# Fitting an antibody to a DUF6908 surface

How can an antibody cover a surface where greasy side chains lie beside arginines and polar amides? Burying nonpolar groups generally pays, but a polar group stripped of its water needs a new partner. That is the problem posed by this site on a DUF6908 domain-containing protein from Halobacteria.

Target sequence: MKVVQEILAQFGIHSIEQMDVNESYTVEVPGYNDLTIEKVGQQQISVAHHYVQRCDLMCDPEIVFRVENGEWVPIEYTQHPRVYQRDEDGLQLNGFIERWDRNLRQQGFVEAAEK

Starting antibody Fv: VH: EVQLQQSGPELVQPGASVKISCKTSGYDYPFFGIHWVKQSHGKSLEWIGGINLQSGYTSYKQSFKDKATLTVDKSSSTAYMELNSLTSEDSAVYYCATQFGDYWGQGTLVTVSA VL: DILLTQSPAILSVSPGERVSFSCRASQSVIKDLHWFQQRINGSPRLLIEYASFLESGIPSRFSGSGSGTDFTLTINSVESEDIADYYCQQDFSYPLTFGSGTKLEIK

All structures and binding outcomes here come from a predictive model, and none from an assay. The prefixes H: and L: mark the antibody's heavy and light chains, each numbered sequentially, and target residues have no prefix. Every trial modifies the current lead, initially the starting design, and is compared with it. Only improvements are carried forward.

## Trial 1

In CDR-H3, H:Phe100 rests against Arg99 and H:Asp102 forms a salt bridge with it, while H:Ile51 in CDR-H2 grazes Leu57. What follows from changing H:isoleucine 51 to leucine, H:phenylalanine 100 to leucine and H:aspartate 102 to serine?

Result: The modelled interaction gets much weaker, and the antibody cannot be placed reliably. Depriving Arg99 of both an aromatic face and a countercharge is a plausible cause, though the three changes are not separated.

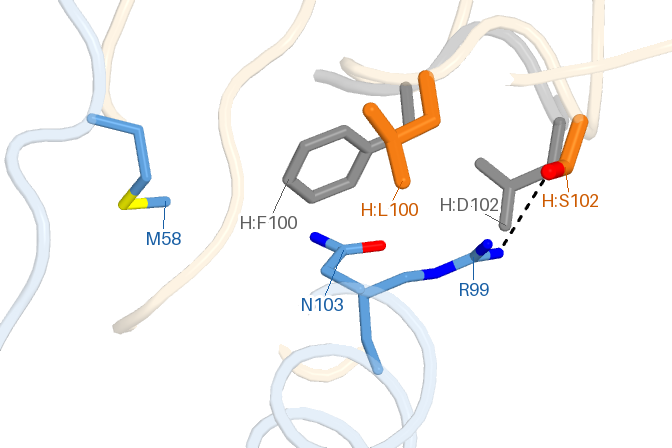
H:phenylalanine 100 to leucine and H:aspartate 102 to serine near Met58, Arg99 and Asn103, with old side chains gray, new ones orange and target residues blue. The close-ups each come from a single predicted structure, whose polar contacts are dashed; the description keeps to bonds found in a majority of the models.

## Trial 2

H:Phe100 is not the only ring facing a polar residue: L:Phe53 in CDR-L2 lies against Gln106. What if we change L:phenylalanine 53 to serine?

Result: Predicted affinity is higher, and this becomes the current lead. The serine only brushes Arg102 and Gln106, but L:Tyr50 gains a hydrogen bond to Asn103 and H:Phe100 reaches Met58. Removing the bulky ring may let the rest of the interface settle.

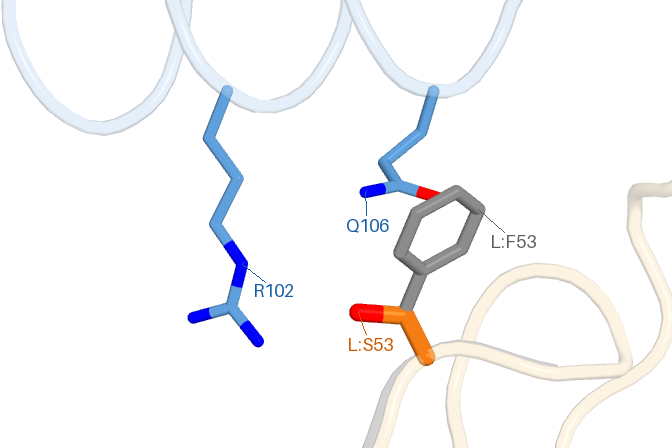
L:phenylalanine 53 to serine, beside Arg102 and Gln106.

## Trial 3

L:Ser53 skims Arg102 and Gln106, and L:Phe92 in CDR-L3 covers Gly31. How does the design respond to L:serine 53 to alanine with L:phenylalanine 92 to arginine?

Result: The pair is superior by the score, and both changes are kept. L:Ala53 fits against Gln106, while L:Arg92 maintains the Gly31 contact and adds a hydrogen bond to its backbone. Either the compact methyl group or the new donor could account for the gain.

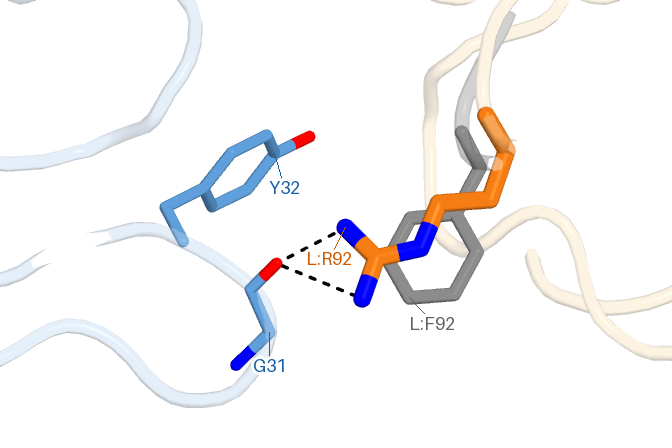
L:phenylalanine 92 to arginine, beside Gly31 and Tyr32.

## Trial 4

L:Tyr50 in CDR-L2 lies along the helical residues Asn103, Gln106 and Gln107, hydrogen bonding to the first and last. What does L:tyrosine 50 to proline do?

Result: The change is computed to be strongly unfavorable. Proline retains only the Gln106 contact, and L:Lys31 loses its hydrogen bond to that residue's backbone. Some CDR-H1 packing also goes, although L:Glu55 gains a salt bridge to Arg99. Proline probably lacks both the reach and the polar group for these amides, and it may distort the loop.

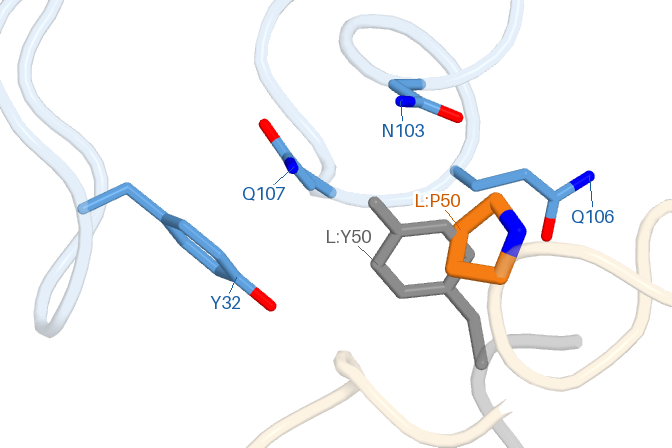
L:tyrosine 50 to proline, facing Asn103, Gln106 and Gln107.

## Trial 5

H:Phe32 in CDR-H1 sits against Met58, Phe96 and Arg99, H:Tyr57 in CDR-H2 meets Asp56 and Arg82, and L:Arg92 bonds to Gly31. What happens with H:phenylalanine 32 to isoleucine, H:tyrosine 57 to glycine and L:arginine 92 to tyrosine?

Result: Predicted affinity is far lower. H:Ile32 makes no consistent contact, H:Gly57 just grazes Leu57, and L:Tyr92 leaves Gly31 for Arg54. Three established contact points are disturbed together, so the blame cannot be divided.

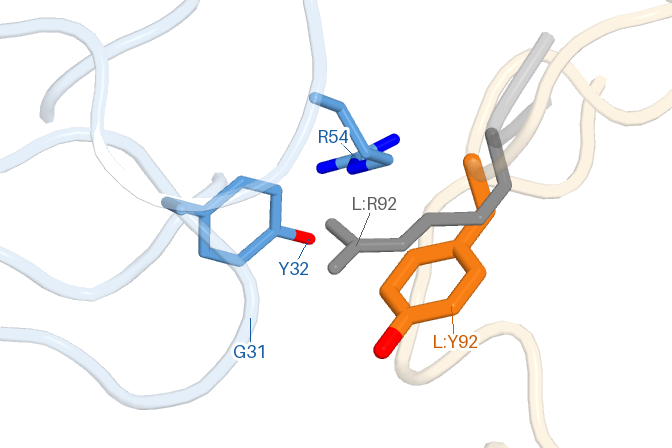
L:arginine 92 to tyrosine, with Gly31, Tyr32 and Arg54.

## Trial 6

H:Tyr57 touches Asp56 and Arg82, while L:Asp32 in CDR-L1 both presses against the target's Tyr32 and hydrogen bonds to it. How do H:tyrosine 57 to tryptophan and L:aspartate 32 to serine fare?

Result: The modelled interaction gets weaker. The tryptophan lies against Arg54 instead, and the serine keeps the hydrogen bond without the packing. The bonds from L:Lys31 to Gln106 and L:Tyr50 to Asn103 also disappear, suggesting a less well seated light chain.

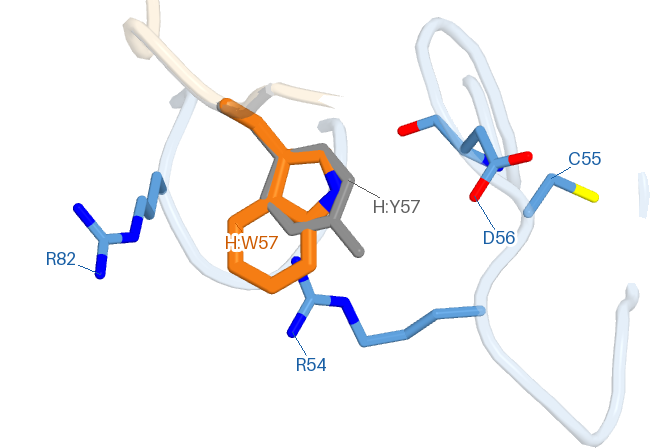
H:tyrosine 57 to tryptophan, with Arg54, Asp56 and Arg82.

## Trial 7

H:Phe31 in CDR-H1 sits among Tyr77, Val83, Gln85, Leu93 and Phe96. What would you expect from H:phenylalanine 31 to glycine?

Result: By the score, the variant is inferior. Glycine makes only glancing contacts, and although H:Pro30 now meets Tyr77 and Gln85, H:Phe32 loses its hold on Arg99. This largely nonpolar patch appears to need a side chain to cover it.

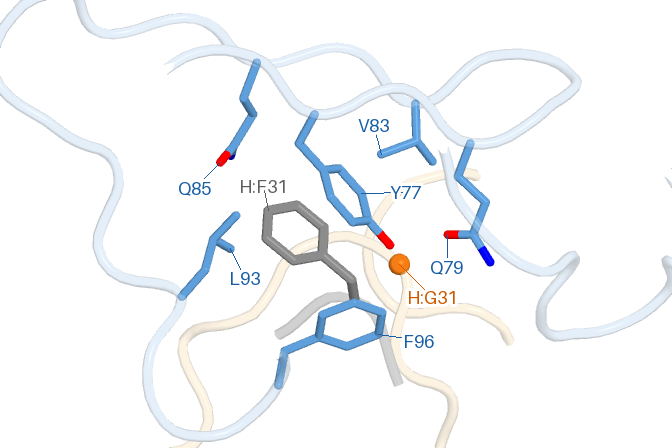
H:phenylalanine 31 to glycine, among Tyr77, Val83, Gln85, Leu93 and Phe96.

## Trial 8

L:Ile30 in CDR-L1 leans on Gly31 and Tyr32, as H:Tyr57 does on Asp56 and Arg82. What if we change H:tyrosine 57 to asparagine and L:isoleucine 30 to threonine?

Result: Predicted affinity is lower. The asparagine hydrogen bonds to Arg82, but the threonine scarcely reaches Tyr32, and L:Lys31 lets go of Gln106. The new polar bond apparently does not repay the lost contacts.

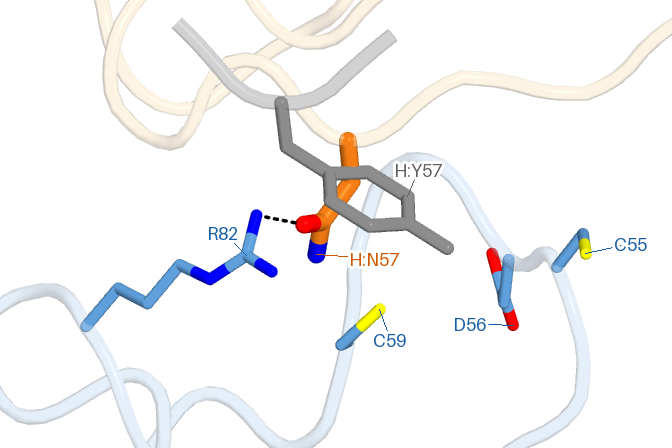
H:tyrosine 57 to asparagine, near Asp56 and Arg82.

## Trial 9

H:Phe32 contacts Met58, Phe96 and Arg99, L:Lys31 in CDR-L1 bonds to the Gln106 backbone, and L:Tyr50 spans the helical amides. Where do H:phenylalanine 32 to methionine, L:lysine 31 to glutamate and L:tyrosine 50 to asparagine take us?

Result: The combination is computed to be highly unfavorable, and no trustworthy bound arrangement emerges. Two rings are gone, and a glutamate side chain cannot donate a hydrogen bond as lysine does. Any of these losses could contribute.

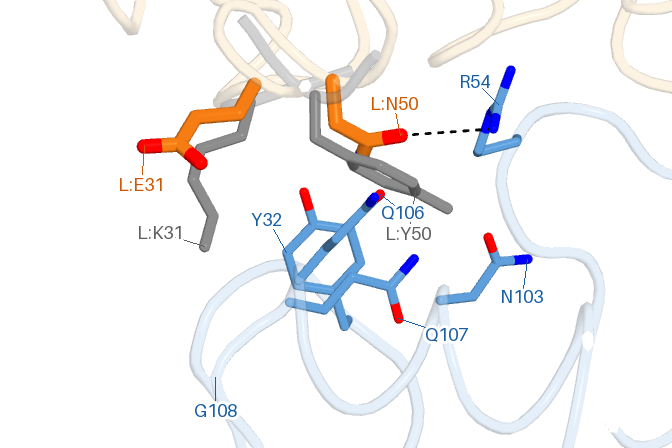
L:tyrosine 50 to asparagine and L:lysine 31 to glutamate, with Asn103, Gln106 and Gln107.

## Trial 10

H:Phe100 touches Met58 and Arg99, and L:Tyr50 hydrogen bonds to Asn103 and Gln107. What comes of H:phenylalanine 100 to leucine with L:tyrosine 50 to phenylalanine?

Result: The modelled interaction weakens, despite new light-chain bonds to Arg99 and Arg102. L:Phe50 preserves the packing but, lacking a hydroxyl, loses the hydrogen bonds. H:Leu100 keeps Arg99 but misses Met58. Either deficit might explain the decline.

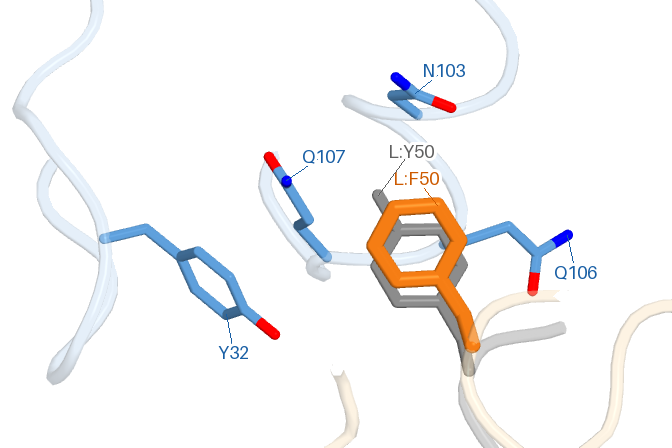
L:tyrosine 50 to phenylalanine, facing Asn103, Gln106 and Gln107.

## Trial 11

H:Gln54 in CDR-H2 rests on Val83. What is the effect of H:glutamine 54 to glycine?

Result: Predicted affinity is essentially unchanged, and the current lead stays. Glycine hardly reaches Val83, so the original contact probably contributes little.

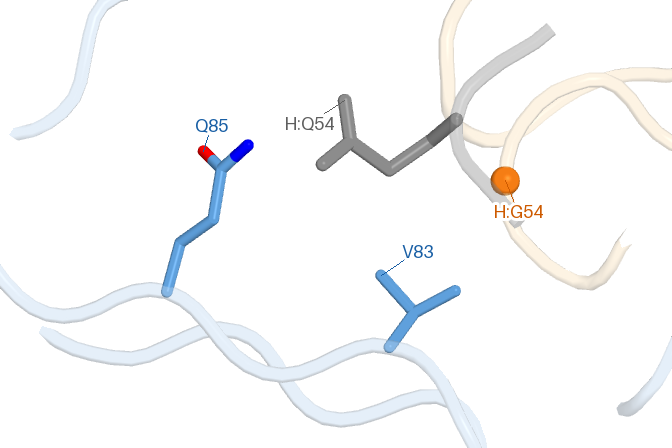
H:glutamine 54 to glycine, near Val83 and Gln85.

## Trial 12

L:Tyr94 in CDR-L3 touches Asp56, H:Phe32 meets Met58, Phe96 and Arg99, and L:Tyr50 covers the helical amides. What about H:phenylalanine 32 to leucine, L:tyrosine 50 to lysine and L:tyrosine 94 to alanine?

Result: This variant is far inferior by the score, and its position on the target is uncertain. Removing three rings probably strips away too much contact surface, and lysine brings positive charge toward a helix already bearing arginines.

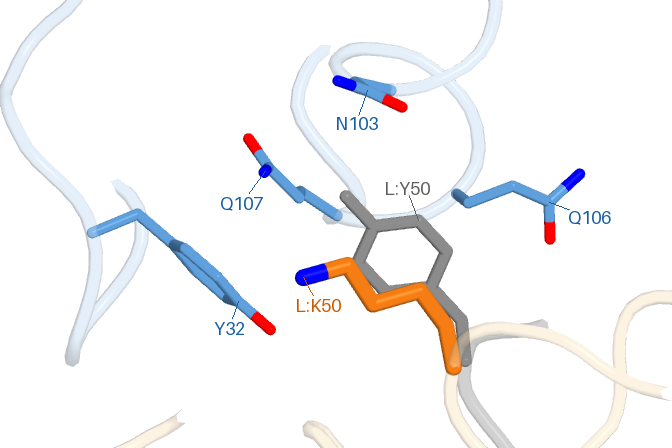
L:tyrosine 50 to lysine, overlaid on the earlier design's pose beside Asn103, Gln106 and Gln107.

## Trial 13

Return to H:Phe100, lying against Met58 and Arg99. How does H:phenylalanine 100 to arginine fare on its own?

Result: Predicted affinity is much lower, with no dependable complex to inspect. An aromatic face can interact favorably with Arg99, whereas a second arginine would likely repel it.

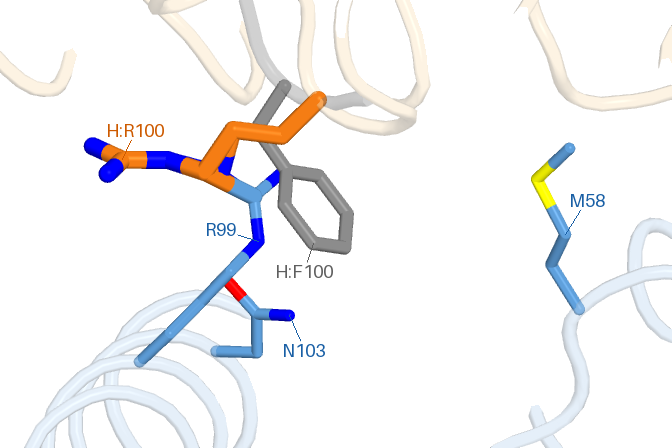
H:phenylalanine 100 to arginine, with Met58, Arg99 and Asn103.

## Trial 14

H:Pro30 in CDR-H1, L:Ala51 in CDR-L2 and L:Ser93 in CDR-L3 make no persistent contact with the target. What follows from H:proline 30 to alanine, L:alanine 51 to isoleucine and L:serine 93 to aspartate?

Result: The modelled interaction gets stronger, and all three changes enter the current lead. None of the new residues steadily touches the target, although H:Tyr57 gains contact with Leu57. The contacts explain little here; an effect on loop shape is possible.

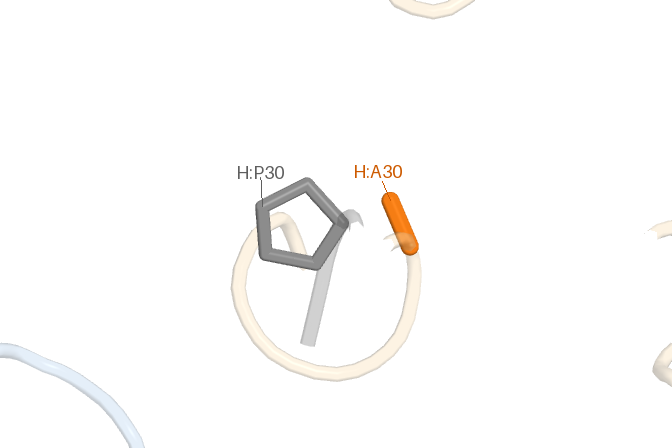
H:proline 30 to alanine, with no target residue near enough to draw.

## Trial 15

H:Gly50 in CDR-H2 grazes Leu57, while H:Phe32 sits against Met58, Phe96 and Arg99. What if we change H:phenylalanine 32 to tyrosine and H:glycine 50 to tyrosine?

Result: The pair is computed to be unfavorable. H:Tyr32 keeps Phe96 and Arg99, but Met58 now meets H:Tyr50 instead, and H:Asp28 loses its packing against Gly95. The added bulk may crowd the heavy-chain loops.

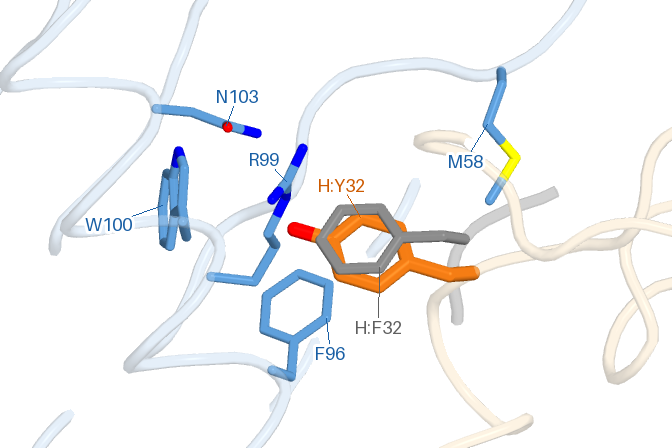
H:phenylalanine 32 to tyrosine, among Met58, Phe96, Arg99 and Trp100.

## Trial 16

H:Phe32 still meets Met58, Phe96 and Arg99, and L:Tyr50 still spans Asn103, Gln106 and Gln107. What do H:phenylalanine 32 to isoleucine and L:tyrosine 50 to arginine produce?

Result: They give lower predicted affinity. The isoleucine reaches only Phe96. The arginine covers the amides and hydrogen bonds to Asn103 and Gln106, but brings its charge close to Arg99. Reduced packing and repulsion are both plausible costs.

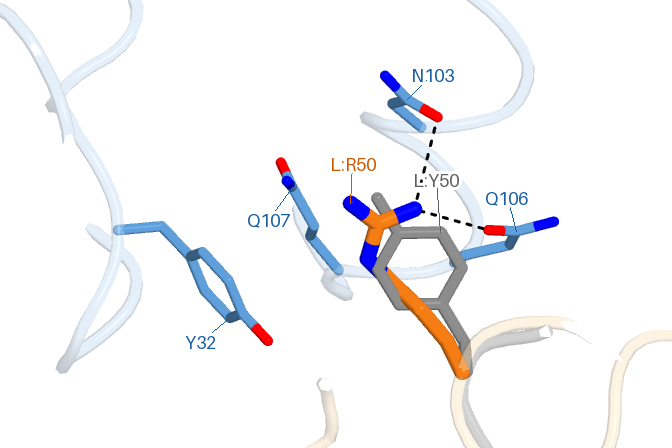
L:tyrosine 50 to arginine, facing Asn103, Gln106 and Gln107.

## What does this target want?

The best design comes from trial 14 and is far superior to the start by the score. It carries H:Ala30, L:Ile51, L:Ala53, L:Arg92 and L:Asp93, and its interface is predicted with moderate confidence.

Final sequence: VH: EVQLQQSGPELVQPGASVKISCKTSGYDYAFFGIHWVKQSHGKSLEWIGGINLQSGYTSYKQSFKDKATLTVDKSSSTAYMELNSLTSEDSAVYYCATQFGDYWGQGTLVTVSA VL: DILLTQSPAILSVSPGERVSFSCRASQSVIKDLHWFQQRINGSPRLLIEYISALESGIPSRFSGSGSGTDFTLTINSVESEDIADYYCQQDRDYPLTFGSGTKLEIK

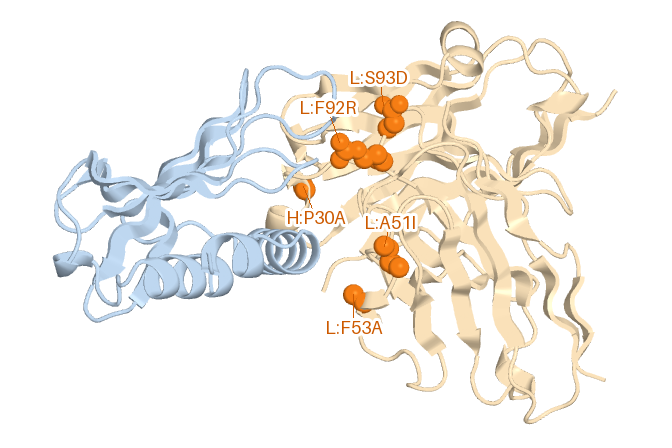
The final complex, with the target pale blue, the antibody pale orange and side chains that differ from the start as orange spheres.

The predictions favor aromatic rings on the nonpolar patches: H:Phe31 against Tyr77, Leu93 and Phe96, and H:Phe32 against Met58 and Phe96, though the latter is never changed alone. Around Arg99 and Arg102 they favor the ring of H:Phe100, accompanied in the final model by salt bridges from H:Asp102, L:Glu49 and L:Glu55.

Along the helical amides, the predictions prefer L:Tyr50, which supplies both a broad ring and a hydroxyl, with a small neighbor such as L:Ala53. Hydrogen bond donors, L:Lys31 and L:Arg92, appear to suit the target's backbone at Gln106 and Gly31, while H:Gln54 seems dispensable. The computed outcomes argue against adding positive charge near Arg99, stripping away the central rings, or restoring a bulky ring in place of L:Ala53.